# Shaping a nanobody against glutamate racemase

Our target is bacterial glutamate racemase, the enzyme that supplies D-glutamate for the cell wall. The site is a mostly helical surface, bordered by loops and a strand, where nonpolar and charged side chains lie close together.

Target sequence: MKIAFFDSGIGGLSVLHHAMRVLPNEQFVFYADEDNVPYGVKTREEVMGFVQQAFDFLVGCDVKAIVVACNTATSVAVREMRHRYDIPIIGMEPAAKKALDLDGEHRVLVAATPITVHGKKMQILIDRFDKDHLVDLLPLPRLVEFAEREEFRSEAVRAYLEQELGRFPLADYSALVLGCTHFNYFKDTMREIMPENMHFVDGNEGTVRELMRQLDARHGLENLPQTVDYYYSGRRVEDAAELARIARYMERLDLVYEIH

Starting nanobody sequence: ELQLVESGGGLVQAGGSLTVSCAASGFIFSVNSMGWSRQAPGKERELVAAISVTGITKYADTVKGRFTISRDNAKNTLYLQMNSLKPEDTAMYYCAARRFGGFLRFSENNAYWGQGTQVTVSG

Computed backbone of the complex, before any changes:
């Protein structure tokens, strides 16, 4: 049986990439809802409908677990999907909370989409866990657009990141939280701008660790040749040009994987 | 059916040069990371060189500056040019195709493997 990874776009490949490194003997399905990306500009009702349609498709693909590798879809739909299906459904680990738990003394800069940054759920999380008011929020909407067109190291990307990060006295920060799965693609460019004491935090490791825990508890871990089947909005990706695009994203993630 | 067929191995004197090649069929060659590994008698298989889908290369420290990996996507062929050969380079050389692009790591479960070609360095 296969492990499914779901995202609105190609950002979820960053979670899959981590999973493929720590689960070398498993088989995967990756579902990107490219017809409806980005989710950050959709209504809550629209996102719920997209996730439901994706789940109806994925449960027909001989899957033993579904990872929702999308922060927006996790917040909107994961609880409802867990009521509707009996298999493990794993949402993204809250990276902002993880960053506060690791240090608690220095400031934390949370990069995310505008919807996530200005959302009520983000404010509730901060009110509950950021007692010392150490969290600052940074919307980086253009990174999603850059990533979807494979633009990672151009002068336009660098200038954008320098401008946005430069609004903060970065020496006071211990962490840059990658609050969108699309942001992992930019770790090398960001590392060149960030001071030495500021490190990346994301939800990828924690999300995959929870997947492994739930699969192990059900004796669901296998020892198979590793495979990945790719789907865009329910359509199997078989075109050589599209497979080459996915390969370039995976290569990019491999290049930036060890950057902290 | 996916096949990887190595060729070009042989006996060569120390300090000499040799090119091995790997002919690939049965898959879309251009979307796979490719690599060369070697295994000497009584030793574990070790990565020698790898090349990504965009041409980024990786080498073992023991062969840097002496070996060059390359690929010809039009001919579905992987190459390893080996210069300044040493007796310790003697091994069976295996071609590997990663089942997916983007990774420069190869194992039994994540890659396809050829049957190997023997390289023997005398002297």
């Amino acid at each position: 049986m296969k492990i499914a990874f779901f995202d609105s776009g190609i950002g979820g490949l960053s979670v899959l990439h981590h999973a493929m490194r720590v689960l070398p003997n498993e088989q995967f399905v990756f579902y990107a809802d490219e017809d409806n990306v980005p989710y950050g500009v959709k209504t809550r009702e629209e996102v719920m409908g997209f996730v439901q349609q994706a789940f109806d498709f994925l449960v027909g693909c001989d899957v033993k677990a579904i990872v929702v590798a999308c922060n927006t879809a996790t917040s909107v739909a994961v609880r409802e999907m867990r009521h509707r299906y009996d298999i493990p459904i794993i949402g993204m680990e809250p990276a902002a909370k993880k960053a506060l738990d690791l240090d608690g003394e220095h400031r934390v800069l949370v990069a995310a989409t505008p919807i996530t940054v200005h959302g009520k759920k983000m404010q509730i999380l901060i009110d509950r866990f950021d007692k010392d008011h150490l969290v600052d929020l940074l919307p980086l909407p253009r990174l999603v657009e850059f990533a979807e067109r494979e633009e990672f190291r151009s002068e336009a990307v660098r200038a954008y990141l320098e401008q946005e990060l430069g609004r903060f006295p970065l020496a006071d920060y211990s962490a840059l939280v990658l609050g969108c799965t699309h942001f992992n693609y930019f770790k090398d460019t960001m590392r060149e701008i960030m001071p030495e004491n500021m490190h990346f935090v994301d939800g990828n490791e924690g999300t995959v660790r929870e997947l492994m825990r739930q699969l192990d508890a059900r004796h669901g871990l296998e020892n198979l040749p590793q495979t990945v089947d790719y789907y865009y909005s329910g359509r199997r990706v078989e075109d050589a040009a599209e497979l080459a695009r996915i390969a370039r994203y995976m290569e990019r993630l491999d290049l930036v994987y060890e950057i902290h | 059916e996916l096949q990887l067929v190595e060729s070009g191995g042989g006996l060569v004197q120390a300090g000499g040069s040799l090119t091995v090649s790997c002919a690939a069929s049965g898959f879309i060659f251009s979307v796979n990371s490719m690599g060369w590994s070697r295994q000497a008698p009584g030793k574990e298989r070790e990565l020698v060189a790898a090349i990504s889908v965009t041409g980024i290369t990786k080498y073992a420290d023991t062969v840097k500056g002496r070996f060059t990996i390359s690929r010809d996507n039009a001919k579905n062929t992987l190459y390893l040019q080996m210069n300044s050969l040493k007796p310790e380079d003697t091994a069976m050389y295996y071609c590997a195709a990663r089942r997916f692009g983007g990774f420069l790591r190869f194992s039994e479960n994540n890659a396809y493997w050829g049957q190997g070609t023997q390289v023997t360095v005398s002297g």

Every complex here is modelled, and every binding outcome is a prediction from those models rather than a measurement. Numbering runs sequentially along each chain, not by an antibody scheme.

All three of the binder's recognition loops reach the target at the start. CDR1 lies against target Ala240, Leu243 and Ala244, CDR2 gathers around target Glu251, and CDR3 meets target residues including Met20 and Gln226. We build each variant on the best design so far, called the reference, and compare the two.

## The CDR1 helix contact and the target's Gln226 loop

Problem: What is the predicted verdict on Val31Ala in CDR1?

Solution: Detrimental, so the reference stands. Binder Val31 rests against target Leu243 and Ala244, whereas the alanine variant cannot be placed reliably. Removing two methyl groups plausibly loosens this nonpolar contact.

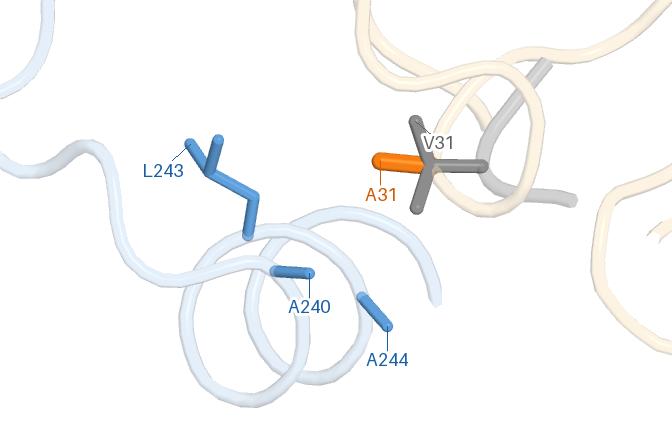
Val31Ala, with the old side chain in gray, the new one in orange, and target Ala240, Leu243 and Ala244 in blue. Each close-up shows one of several predicted models, with close polar atoms joined by dashes; the text follows the consensus of the predictions, so the two can differ.

Problem: How would Arg99Asn in CDR3 change the binder's engagement with the target?

Solution: It strengthens predicted engagement, and this variant becomes the reference. The arginine only grazes target Pro225 and Gln226, while asparagine hydrogen-bonds to the Gln226 backbone. A short, neutral amide seems to fit this loop better than a long, charged chain.

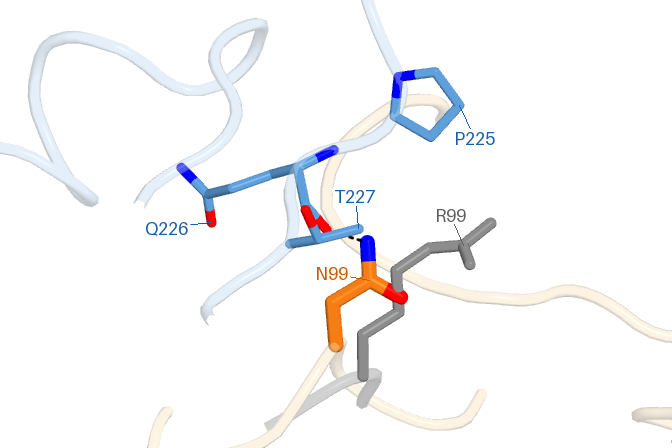
Arg99Asn beside target Pro225, Gln226 and Thr227.

Problem: With binder Asn99 in place, does Val31Ala reduce affinity?

Solution: No, predicted affinity stays about the same, and the reference keeps valine. This time alanine retains the contacts with target Leu243 and Ala244. Elsewhere, binder Val53 gains contact with target Arg248, and binder Arg98 loses its hydrogen bond to target Gln226. Notice that the cost of a mutation can depend on the rest of the binder.

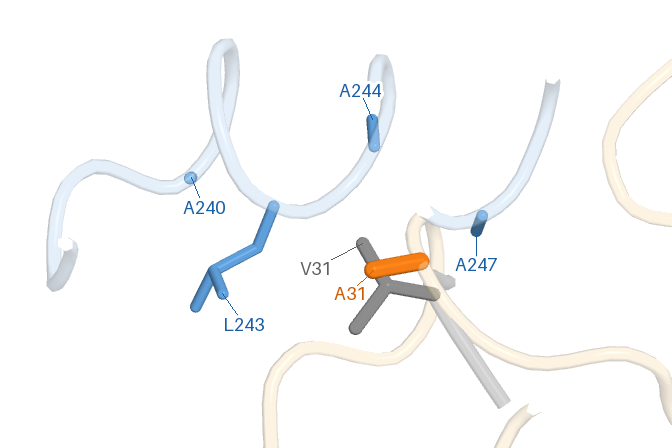
Val31Ala among target Ala240, Leu243, Ala244 and Ala247.

## Along CDR3

Problem: Can you tell me if Asn110Tyr compromises binding?

Solution: Yes, predicted binding suffers badly, so asparagine stays. Binder Asn110 sits against target Gln226, but with tyrosine the complex has no dependable arrangement. The aromatic ring may be too bulky for this spot.

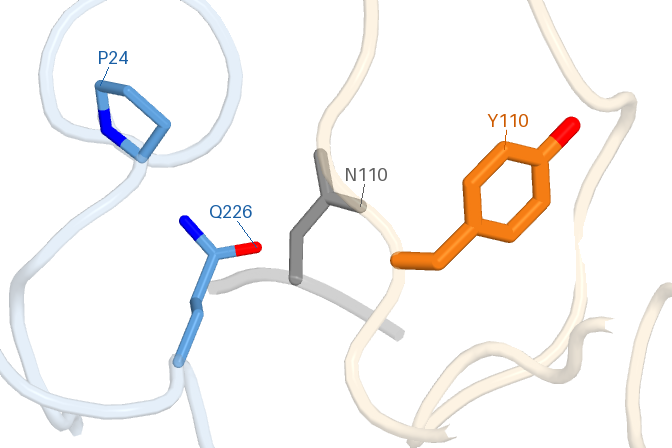
Asn110Tyr, laid onto the earlier design's pose, near target Pro24 and Gln226.

Problem: Is complex formation favored or disfavored by Phe103Gln?

Solution: Strongly disfavored in the prediction, and the mutation is dropped. Binder Phe103 nestles against target His17, Met20, Met250 and Asp254, while the variant's placement is uncertain. A polar amide probably cannot replace a broad ring against two methionines.

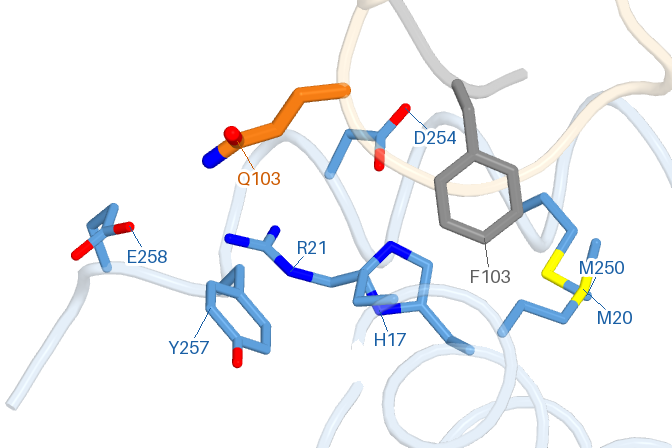
Phe103Gln with nearby target residues, including His17, Met20, Met250 and Asp254.

## The CDR1 edge

Problem: What verdict does the model give on Ile28Val?

Solution: Detrimental, so isoleucine stays. Binder Ile28 leans on target Ala240, and the valine variant finds no convincing position on the target. One carbon fewer may leave too little nonpolar reach.

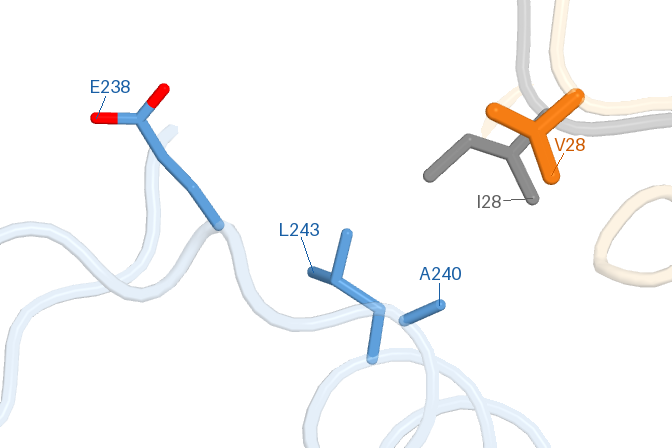
Ile28Val near target Glu238, Ala240 and Leu243.

Problem: How would Ile28Lys alter engagement?

Solution: It greatly weakens predicted engagement and is set aside. Where isoleucine meets target Ala240, lysine leaves us no trustworthy structure to inspect. You might expect help from nearby target Glu238, but the result suggests that nonpolar character matters more here.

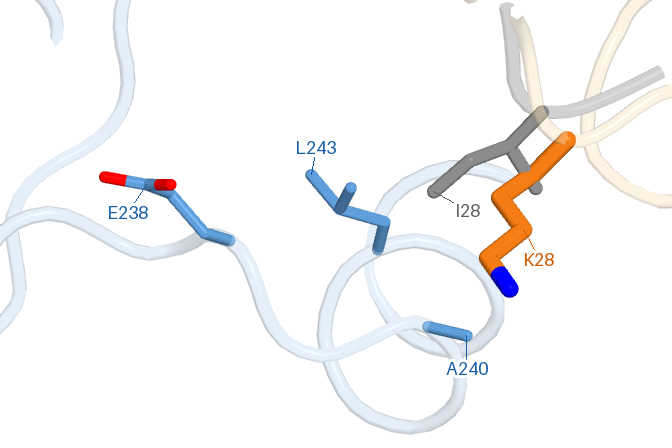
Ile28Lys near target Glu238, Ala240 and Leu243.

## The CDR3 aromatics and CDR2

Problem: Does Phe100Tyr in CDR3 lower affinity for the target?

Solution: No, computed affinity is roughly unchanged, and phenylalanine stays. In the reference, binder Phe100 lies against target Tyr230, Leu243 and Ile246, whereas tyrosine meets target Val228 instead. The ring appears to trade one nonpolar resting place for another.

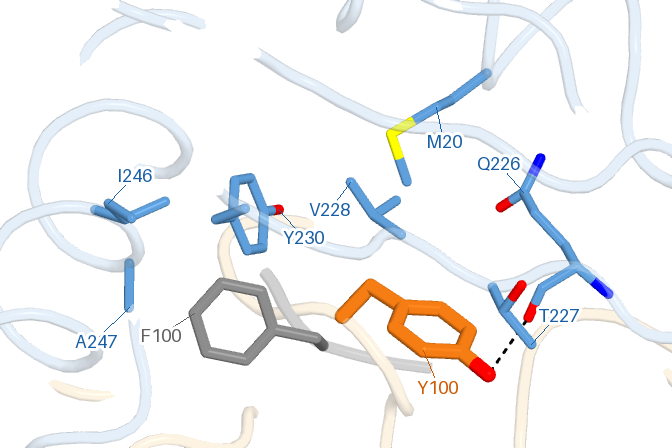
Phe100Tyr with surrounding target residues, including Val228, Tyr230 and Ile246.

Problem: Does Ser52Gly in CDR2 favor or disfavor complex formation?

Solution: It is predicted to favor it strongly, giving us a new reference. Binder Ser52 touches and hydrogen-bonds to target Glu251, which glycine hardly reaches. Meanwhile, binder Val53 gains contact with target Arg248, and binder Ile28 loses its packing against target Ala240.

These contacts alone do not explain so large a gain. Perhaps glycine's small size or backbone freedom lets the loop settle better against the helix.

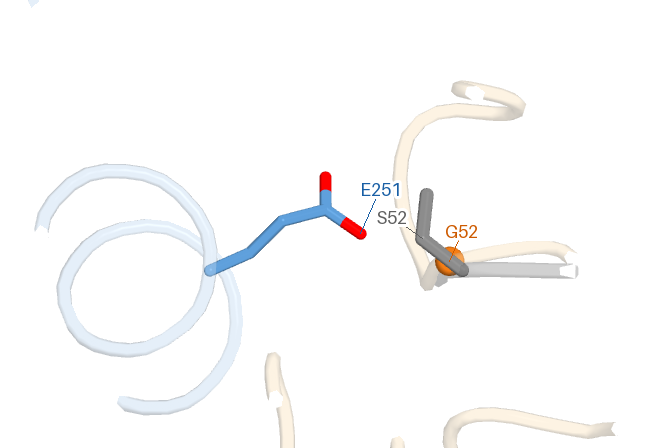
Ser52Gly beside target Glu251.

Problem: Can you say whether Phe103Arg in CDR3 compromises binding?

Solution: It does, severely, in the prediction, so the reference holds. Binder Phe103 now contacts target His17, Met20, Arg21 and Met250, and the arginine variant has no reliable fit. As with glutamine, losing the nonpolar ring is a likely cause, and repulsion from target Arg21 may add to it.

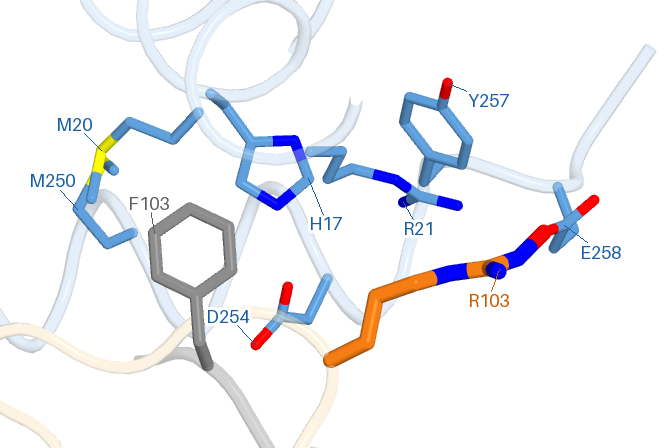
Phe103Arg with nearby target residues, including His17, Met20, Arg21 and Met250.

## CDR1 beside the target's Ala240

Problem: What is the computed verdict on Ile28Asp?

Solution: Highly detrimental, so it is not carried forward. By now binder Ile28 only brushes target Leu243, and aspartate only brushes target Ala240. Such faint contacts do not explain the loss. Since either charge fares badly here, isoleucine may help shape the loop or simply suit its nonpolar surroundings.

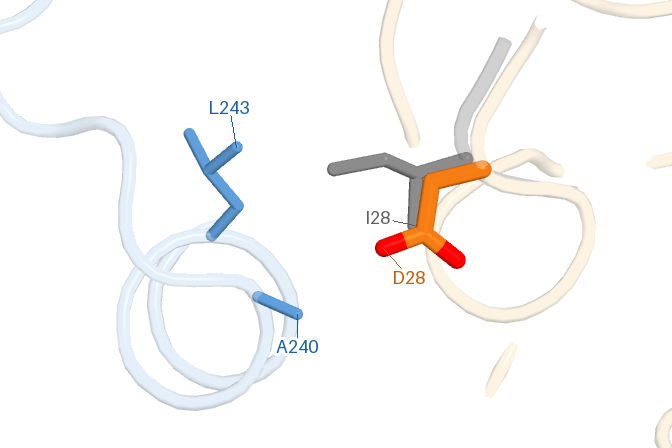
Ile28Asp near target Ala240 and Leu243.

Problem: How would Ser30Ile affect engagement?

Solution: It strengthens modelled engagement, and the variant becomes the reference. Binder Ser30 has no consistent target partner, whereas isoleucine covers target Ala240 and Ala244. Those alanines, a helical turn apart, plausibly offer a shallow bed for a branched hydrocarbon.

Other contacts shift too. Binder Ile56 gains contact with target Glu251, and binder Phe103 now touches target Asp254 and hydrogen-bonds to it through its own backbone. Binder Asn109 loses its backbone hydrogen bond with target Gln226.

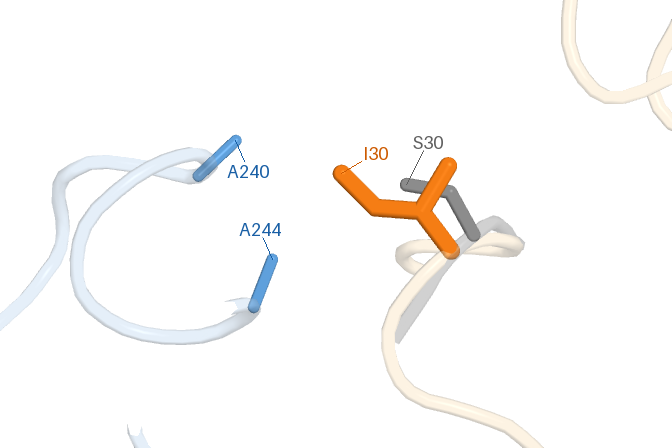
Ser30Ile beside target Ala240 and Ala244.

## Around the target's Glu251 and Arg21

Problem: Does Gly52Ile in CDR2 reduce affinity?

Solution: Yes, predicted affinity falls sharply, and glycine stays. Binder Gly52 just skims target Glu251, while the isoleucine variant cannot be positioned with confidence. A branched side chain may crowd or stiffen the loop.

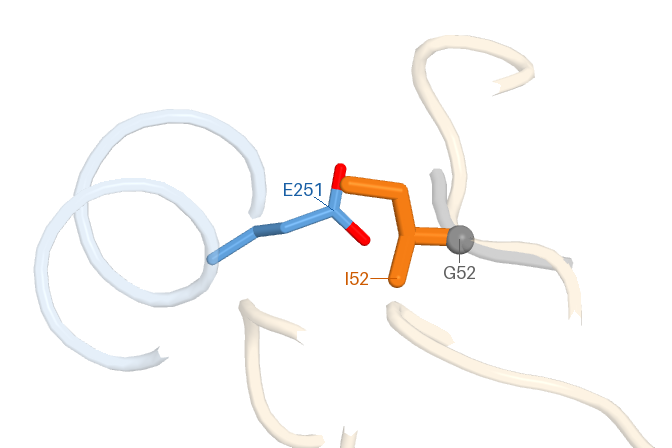
Gly52Ile, laid onto the earlier design's pose, beside target Glu251.

Problem: Can you tell me if Gly52Ser, a return to the starting residue, compromises binding?

Solution: Yes, predicted binding is much weaker, so glycine stays again. Serine turns a faint contact with target Glu251 back into a hydrogen bond. However, binder Val53 and Ile56 lose their packing against target Arg248 and Glu251, respectively, and binder Phe103 loses its backbone hydrogen bond to target Asp254. The local bond seems to come at the expense of the wider fit.

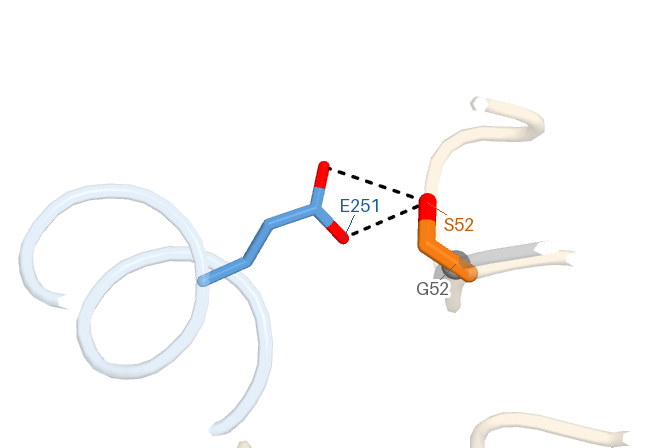
Gly52Ser beside target Glu251.

Problem: Is complex formation favored or disfavored by Arg105Lys in CDR3?

Solution: Heavily disfavored in the model, so arginine remains. Binder Arg105 lies against target Arg21 despite their like charges, while lysine makes no lasting target contact. Binder Ile56 also loses contact with target Glu251. The flat guanidinium groups of two arginines can stack, which may be what lysine fails to reproduce.

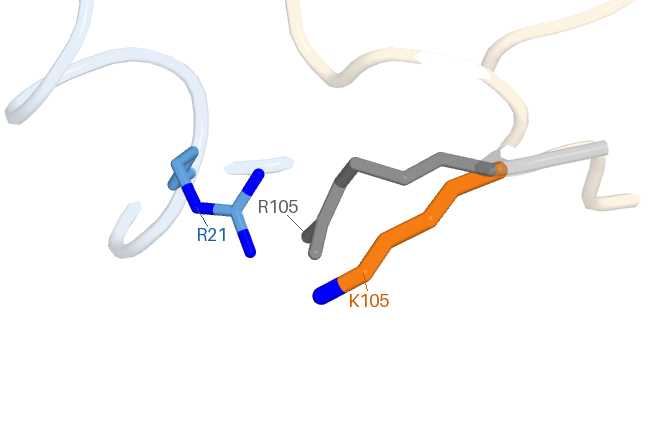
Arg105Lys beside target Arg21.

## The whole interface

The best design carries Ser30Ile+Ser52Gly+Arg99Asn. It is predicted to bind far better than the starting nanobody, and its interface is modelled with confidence.

Final sequence: ELQLVESGGGLVQAGGSLTVSCAASGFIFIVNSMGWSRQAPGKERELVAAIGVTGITKYADTVKGRFTISRDNAKNTLYLQMNSLKPEDTAMYYCAARNFGGFLRFSENNAYWGQGTQVTVSG

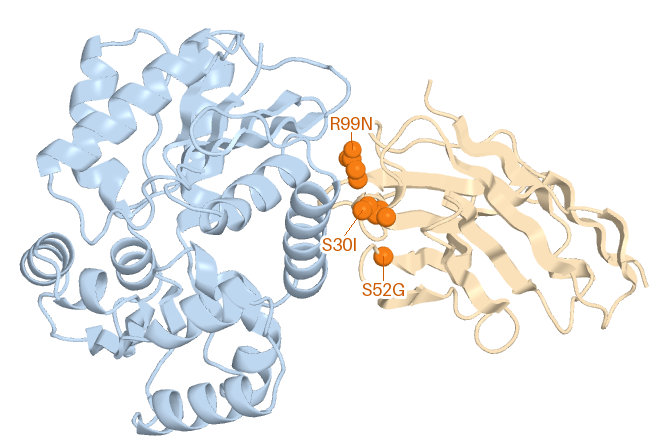
The final complex, with the target in pale blue, the binder in pale orange, and side chains that differ from the start as orange spheres.

So what does this target want? In CDR1, the predictions favor branched nonpolar side chains, with binder Ile30 on target Ala240 and Ala244, and binder Val31 on target Leu243 and Ala247. In CDR2, they favor glycine at position 52, with binder Val53, Thr54 and Ile56 surrounding target Glu251 and the first two hydrogen-bonding to it.

In CDR3, they favor small amides at positions 99 and 110 near target Gln226, and accept either phenylalanine or tyrosine at 100. They also favor binder Arg105 against target Arg21, and binder Phe103, which in the final model rests on target Asp254 and Leu255.

On the binder, the predictions argue against valine or a charge at 28, a side chain at 52, polar replacements at 103, lysine at 105 and a bulky ring at 110.